Biochemist: How does a binder cover a surface where greasy side chains sit among histidines, a serine and a glutamate, which need partners once water is displaced? That is the problem on the sheet of this YCII-related domain-containing protein from Streptomyces.

The target is: MFLVHVPIRPRRPEAEIPDSAAELIALSCAGRDDFEHVSVHPHALPHPVIGFYVRAESLSEARAAALSLWRRASSNLVQLQGWEPLRAESPLFRPDLETGAP

The starting minibinder, 94 residues long, is: LSSLYEKIGIIDISYHKKKKRLFIMILFKKSREEIRKRAKEIKEFFEKLAKKLPPDVEIYVGEDGLGTAKPLKFKIKELKPEEFVDKLLELRER

Predicted complex (target, then binder):
């Protein structure tokens, strides 16, 4: 299981993250076999962070799955449509962790 | 994210209120022996978390890049710190 952080940026200055964001995202993603759990860090700096817990065979695969899960959640939830994803990153952001370090 | 998380190797923690599940993702970058040196701090952290939550909360512990998070199957307070950490390390892939 991998953890992928997805920082999100407001499309408009007044965009807010709903208090129920973690529950709403989890409900939207529950039908996906690669989805395990989601965490929401609304006060992370410089941007709020969505943490996707995903089943994958590699970090590259996990990063792609996390962005796909965000697209699924944001397309189904009007409360998230004011936010855009910046990237999918490992919490350590180490490319060598993706392939299993020597 | 915090300095405590860095010392223990916790890289994410979240509570799913509706399912009553606490998820803790750990990345143990240190050797088993180095982690066991911190066993008291790790045990105390988990004991404090358990006290702050409803008594029916399930605690799921996982290691990043390894298998699915699994519920704790033992009583934390009945184990010495080193035994507790050894149990955490054994929950992965077992």
């Amino acid at each position: 299981m991998f953890l992928v952080h997805v920082p999100i940026r407001p499309r408009r200055p007044e965009a807010e993250i709903p208090d129920s964001a973690a529950e709403l995202i989890a409900l939207s993603c529950a039908g996906r076999d690669d989805f395990e759990h989601v965490s929401v860090h609304p006060h992370a700096l410089p941007h709020p962070v969505i943490g996707f817990y995903v089943r994958a065979e590699s970090l590259s695969e996990a990063r792609a799955a996390a962005l796909s899960l965000w697209r699924r959640a944001s397309s189904n939830l009007v409360q998230l449509q004011g936010w855009e994803p910046l990237r999918a990153e490992s919490p350590l952001f180490r490319p060598d962790l993706e392939t299993g370090a020597p | 994210l915090s300095s405590l998380y860095e010392k223990i190797g916790i890289i994410d923690i979240s509570y799913h209120k509706k399912k009553k599940r606490l998820f803790i993702m750990i990345l143990f970058k240190k050797s088993r022996e180095e982690i066991r040196k911190r066993a008291k701090e790790i045990k105390e952290f988990f004991e404090k978390l358990a006290k702050k939550l409803p008594p029916d909360v399930e605690i799921y512990v996982g290691e990043d890049g390894l298998g699915t998070a699994k519920p704790l199957k033992f009583k934390i307070k009945e184990l010495k710190p080193e035994e507790f950490v050894d149990k955490l390390l054994e929950l992965r892939e077992r």

Structural biologist: All structures and outcomes here are computed by a prediction model, not measured, so real binding may differ. On the binder's first strand, D12 hydrogen-bonds to target H5, S39, H41 and Y53, I11 rests on target P91, and S14 and H16 meet target H37. Its second strand brings F23 and M25 against target Y53.

Biochemist: Call the best design so far the baseline. What does the first trial, L1P/F23L/D64E/L66K, do?

Structural biologist: Predicted affinity decreases, and no reliable pose emerges. Binder F23 lay against target H37 and Y53, and leucine may cover those rings less well, though the other mutations could contribute.

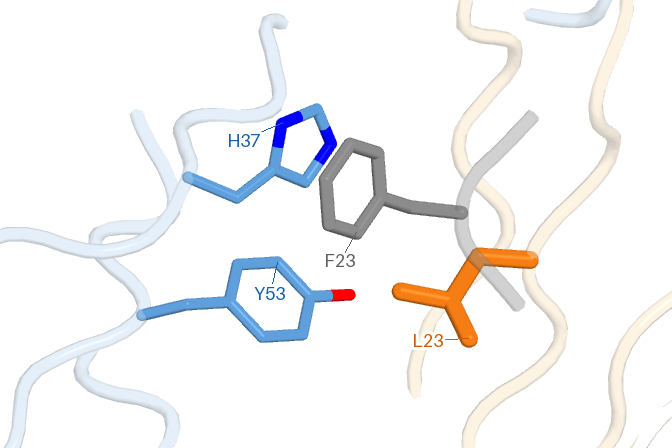
F23L beside target H37 and Y53, with the old side chain gray, the new one orange and target residues blue. In every panel, a dashed line is a polar contact in that particular model; only those that persist from model to model count as bonds in the text.

Biochemist: What about G65Y/L66V, in a binder loop?

Structural biologist: Predicted affinity is lower, and the placement is uncertain. G65 had no stable partner and L66 only grazed target M1, so lost contacts explain little.

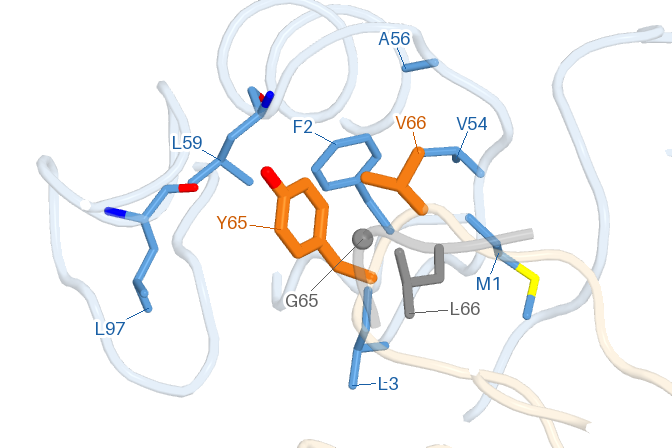
G65Y/L66V laid onto the earlier pose, near target M1, F2 and L3.

Biochemist: And D12A/F23L/K29M?

Structural biologist: A predicted loss, again without a dependable pose. Alanine cannot supply the hydrogen bonds of D12, but F23L is also present, so the cause is not isolated.

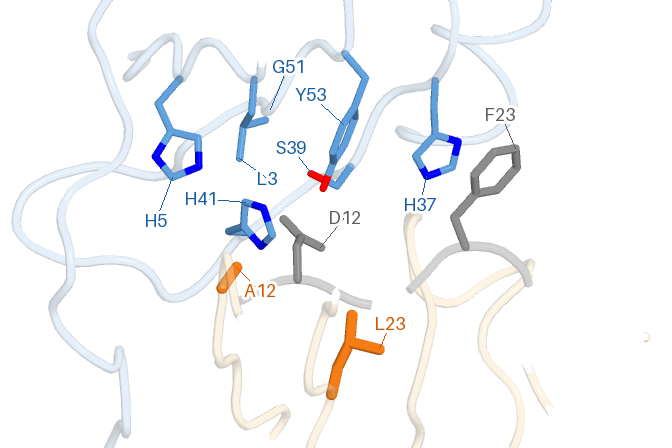
D12A/F23L with target H5, H37, S39, H41 and Y53.

Biochemist: How does G9Y/I11L/F23Y/D64Q fare?

Structural biologist: Predicted affinity is far higher, and this becomes the baseline. In a shifted pose, Y23 keeps its ring against target H37 and Y53, reaches M1, and hydrogen-bonds to E36, as its added hydroxyl allows. Q64 bonds to the backbone of target L3, where an amide can donate a hydrogen bond and aspartate cannot. Both plausibly help, whereas Y9 finds no lasting partner and L11 makes only light contact.

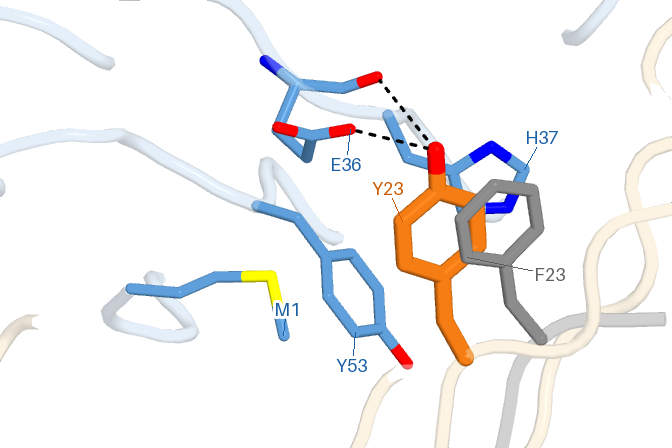
F23Y among target M1, E36, H37 and Y53.

Biochemist: What follows from R38F/L66G/E82S?

Structural biologist: Predicted affinity increases, so all three carry forward. The pose moves, and binder G65 and G66 form backbone hydrogen bonds with target M1, although binder Y60 and P71 lose contacts. Glycine may let the loop approach more closely. The helix positions, 38 and 82, make no steady contact, but indirect effects remain possible.

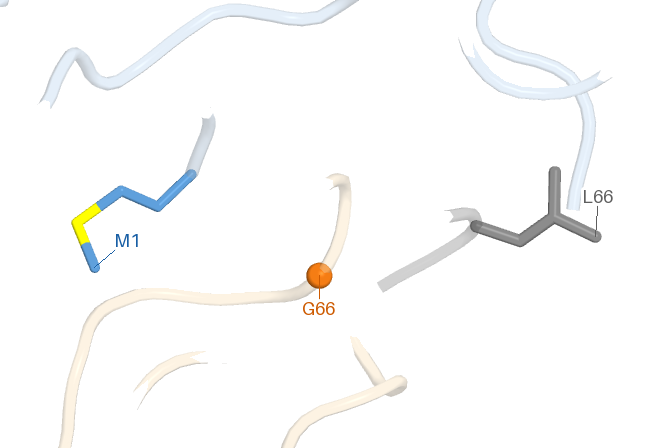
L66G beside target M1, with the old binder laid onto the new pose.

Biochemist: And Q64I/G65I in that loop?

Structural biologist: A large predicted loss. Both isoleucines find hydrophobic contact with target L92, but the loop's hydrogen bonds to target L3 and M1 disappear. Greasy contact seems a poor substitute for pairing with exposed backbone.

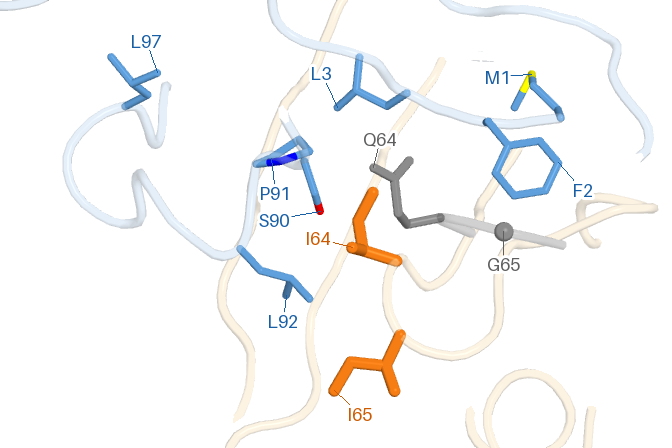
Q64I/G65I near target M1, L3, P91 and L92.

Biochemist: What does K19M/Q64R/G65A/G66V do?

Structural biologist: Predicted affinity decreases sharply. R64 merely brushes target L92, the same loop bonds vanish, and the displaced binder loses the salt bridge from its K18 to target E23. Larger side chains may not fit this close approach.

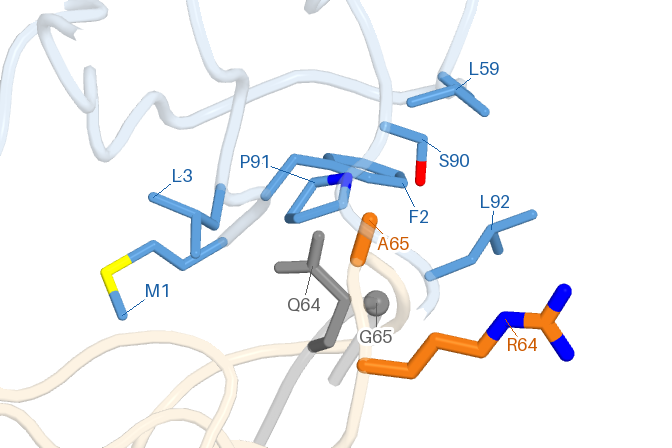
Q64R/G65A near target M1, F2, L3 and L92.

Biochemist: How about M25H/Q64R/G66I/A69S?

Structural biologist: Predicted affinity is much lower. Flexible, nonpolar M25 nestled against target M1, L3 and Y53, while the more polar histidine keeps only L3. I66 reaches target L59, but the loop again gives up its hydrogen bonds, so either region could be responsible.

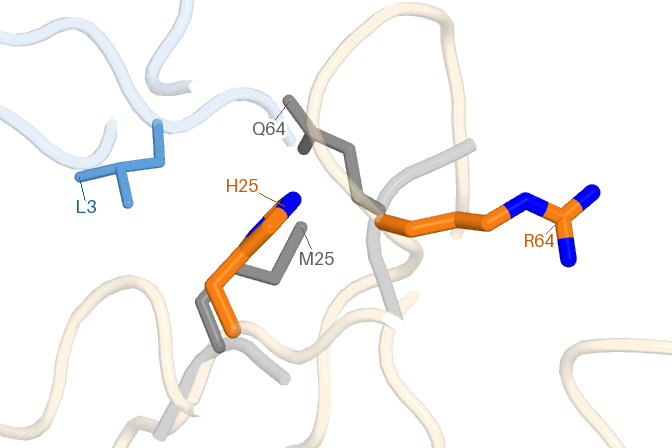
Q64R/M25H beside target L3, with the old binder laid onto the new pose.

Biochemist: And D12A/I13L/R21W/L27M, all on strands?

Structural biologist: The set is predicted to be very harmful, leaving no trustworthy pose. It removes the side chains that linked binder D12 to target S39 and Y53, and binder R21 to target E36 through a salt bridge. Those polar target groups may be left unsatisfied.

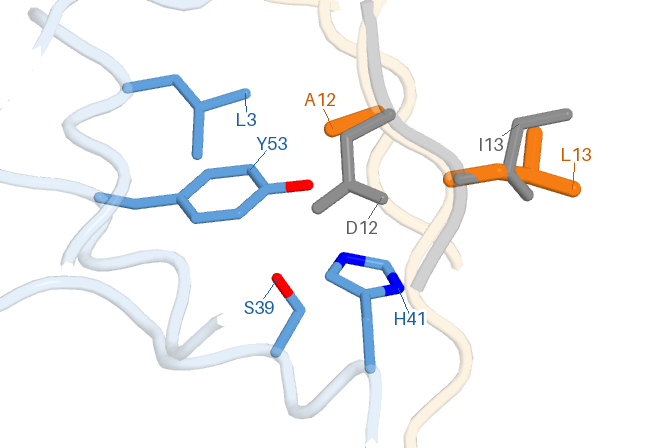
D12A/I13L laid onto the earlier pose, near target L3, S39, H41 and Y53.

Biochemist: What happens with Y9G/T68G?

Structural biologist: A predicted gain, making this the baseline. Position 9 returns to glycine and releases target L92, while 68 still touches the target only lightly. As the pose adjusts, binder Y5 meets target T99, and binder I13 pairs its backbone with target G100 and leans on A101. These contacts may outweigh the bonds that G65 and G66 lose to target M1, which evidently are dispensable.

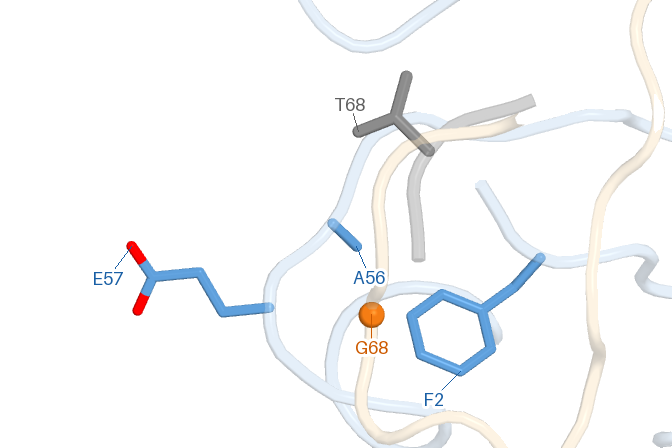
T68G near target F2, A56 and E57, with the old binder laid onto the new pose.

Biochemist: What of M25V/Q64P/P71F?

Structural biologist: Predicted affinity decreases greatly. The shorter V25 keeps target L3 and Y53 but loses M1 and F2. Proline lacks the amide with which Q64 bonded to target L3 and S90. F71 adds contact with target Y53, apparently too little to compensate.

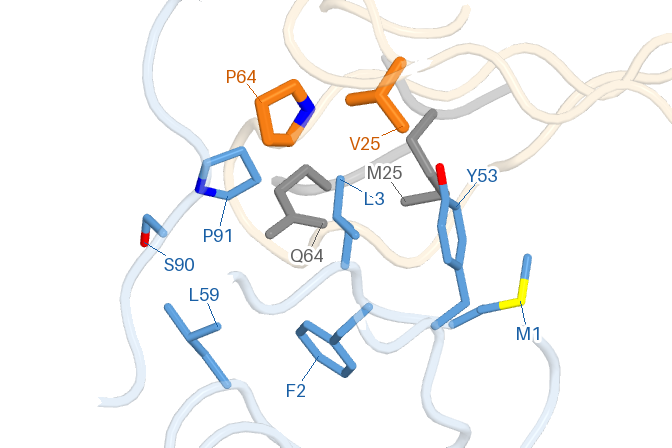
M25V/Q64P among target M1, F2, L3, Y53 and S90.

Biochemist: And S2L/K73R?

Structural biologist: The predicted loss is large. Binder L2 gains contact with target P95, R73 has no steady partner, and binder Y23, M25 and L27 each lose some packing. Those modest changes do not readily explain the size of the effect.

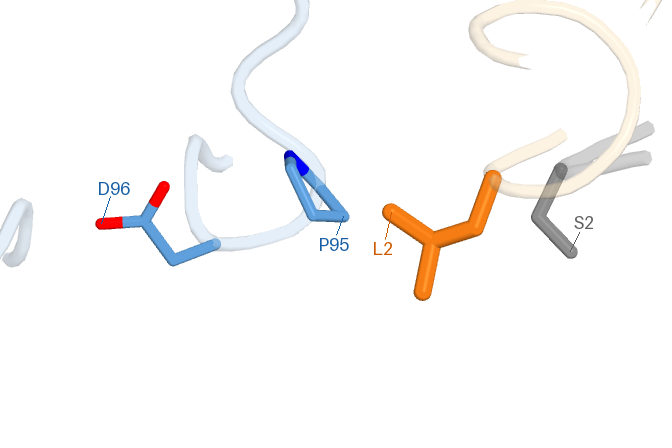
S2L beside target P95 and D96.

Biochemist: How does E6L/P71L compare?

Structural biologist: Predicted affinity is lower. Helix residue E6 only skimmed target F93, and L71 touches target M1 as proline did. The cost may be indirect, since binder Y5 loses its packing on target T99 and binder I13 its bond to G100.

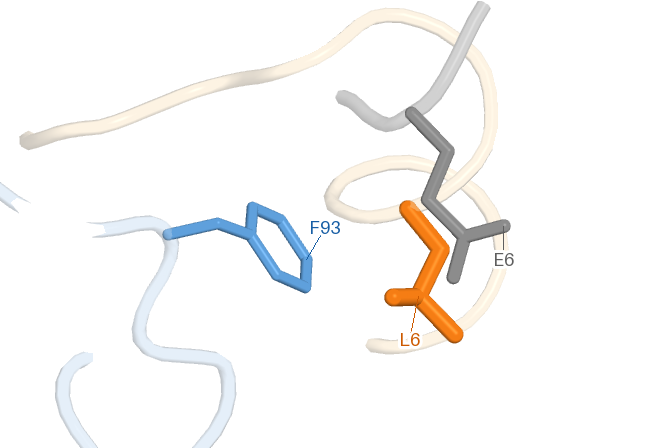
E6L beside target F93.

Biochemist: What does I13F/Y23F/M25H give?

Structural biologist: Far lower predicted affinity, with no reliable placement. Y23F deletes the hydroxyl that bonded to target E36, M25H puts a polar ring into hydrophobic packing, and I13F adds bulk near target A101. Any of them could matter.

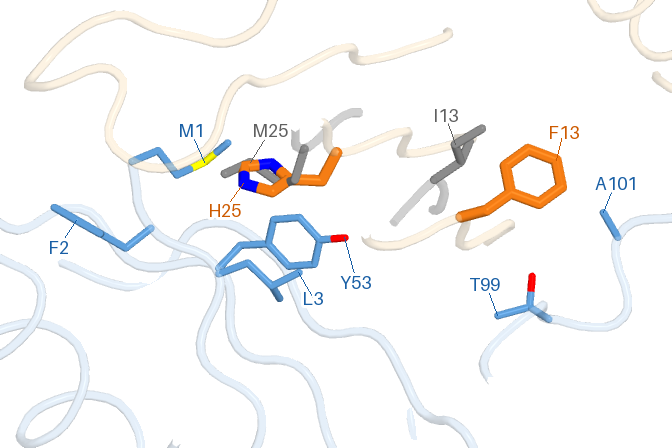
M25H/I13F with target M1, F2, L3, Y53 and A101.

Biochemist: And Y5E/K7P/I13F/Y23V?

Structural biologist: That is predicted to be very harmful, and the pose is unresolved. The binder loses the tyrosine that covered target F93 and T99, and the one that covered H37 and Y53. Proline may also disrupt its first helix.

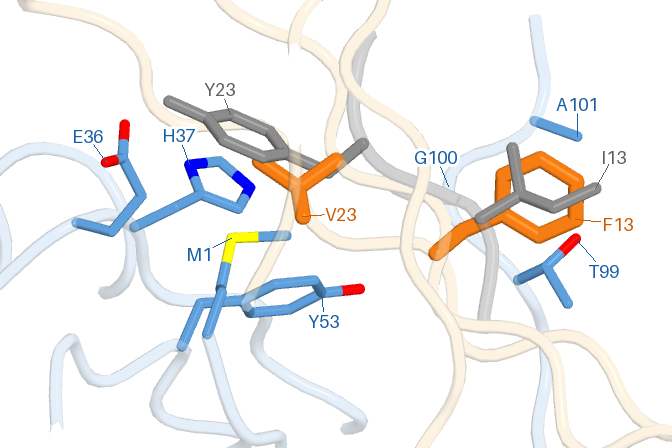
I13F/Y23V laid onto the earlier pose, near target E36, H37, Y53 and A101.

Biochemist: What about Y15T/L22G?

Structural biologist: Predicted affinity decreases steeply, with no convincing pose. L22 sat against target P102, while Y15 made only glancing contacts. Glycine removes that packing and generally favors strands poorly, so the binder's own sheet may suffer.

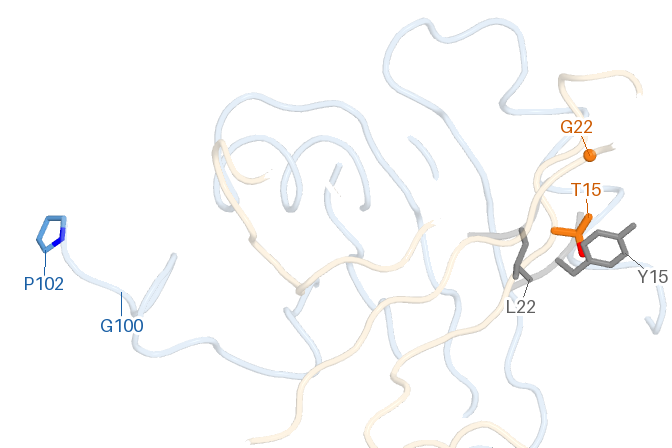
Y15T/L22G near target G100 and P102.

Biochemist: How does Y5I/D12H/K29V/L49F turn out?

Structural biologist: It brings a large predicted loss. H12 bonds to the backbone of target L97 in place of S39 and Y53, suggesting that the compact carboxylate suits those hydroxyls better. I5 also lets go of target F93 and T99, and F49 of target P102.

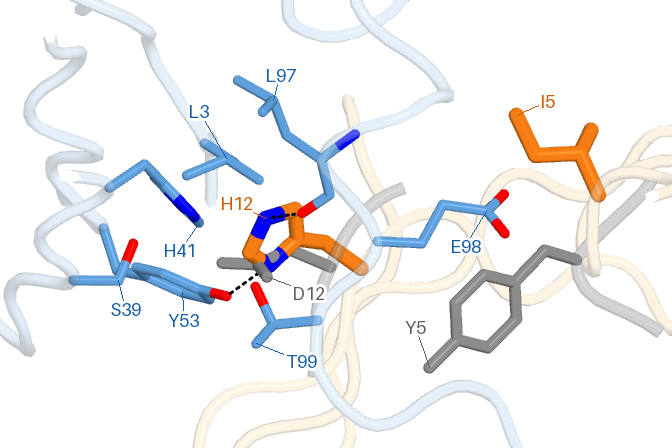
D12H/Y5I with target S39, Y53, L97 and T99.

Biochemist: And I13F/Q64R/G68T?

Structural biologist: Predicted affinity is much lower, and the binder cannot be placed confidently. The Q64 amide that served target L3 and S90 is gone, and phenylalanine may crowd target A101. Neither mutation appears alone, so their shares are unknown.

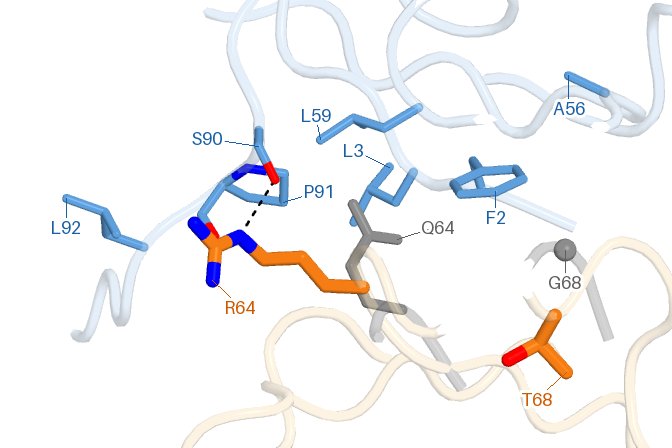
Q64R/G68T near target F2, L3, A56 and S90.

Biochemist: What does S14H/H16S/A69I do?

Structural biologist: Predicted affinity decreases greatly, despite new contacts. H14 keeps a hydrogen bond to target H37 and adds one to V40, but S16 scarcely reaches H37. I69 trades a backbone bond with target M1 for packing, and binder I13 leaves target G100 and A101. The added bulk may push the binder out of register.

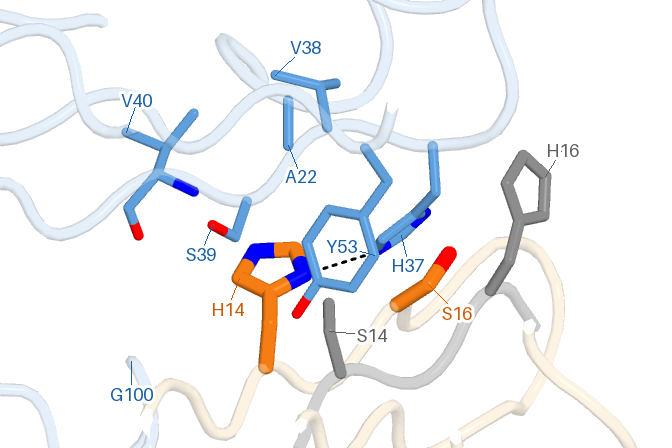
S14H/H16S near target H37, S39 and V40.

Biochemist: Which design is best overall?

Structural biologist: The baseline reached with Y9G/T68G, which has a confidently modelled interface and far higher predicted affinity than the start. Its net mutations are I11L/F23Y/R38F/D64Q/L66G/T68G/E82S.

Its sequence is: LSSLYEKIGILDISYHKKKKRLYIMILFKKSREEIRKFAKEIKEFFEKLAKKLPPDVEIYVGEQGGGGAKPLKFKIKELKPSEFVDKLLELRER

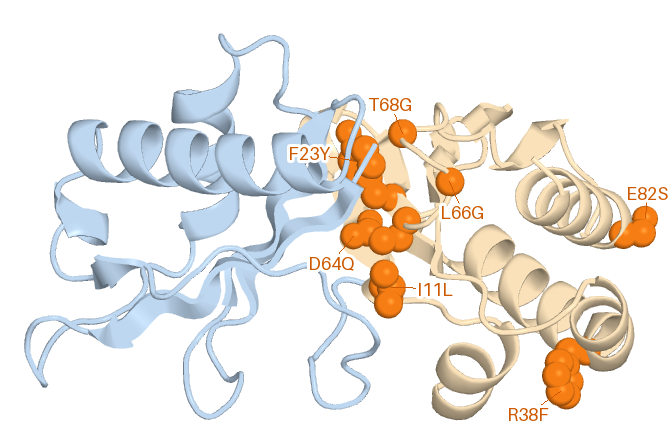
The final complex, with the target pale blue, the binder pale orange and side chains that differ from the start as orange spheres.

Biochemist: So what does this target want from a binder?

Structural biologist: The predictions favor hydrophobic packing interleaved with well-placed polar partners, though mutations came in groups and individual roles are inferred. At the center, that means a tyrosine at binder position 23 to cover target H37 and Y53 while bonding to E36, an aspartate at 12 for target S39 and Y53, and a flexible methionine at 25 for target M1, F2 and L3. A glutamine at 64 serves the backbone of target L3, with glycines favored at 65, 66 and 68.

Around that center, binder K18 and R21 offer positive charges to target E23 and E36, and binder S14 and H16 hold target H37. Binder Y5, I13, L22 and L49 give aromatic or aliphatic cover to the target's tail, from T99 to P102. The predictions disfavor adding bulk to the glycine-rich loop or position 13, placing a shorter or polar residue at 25, and trading the central hydrogen bonds for extra hydrophobic contact.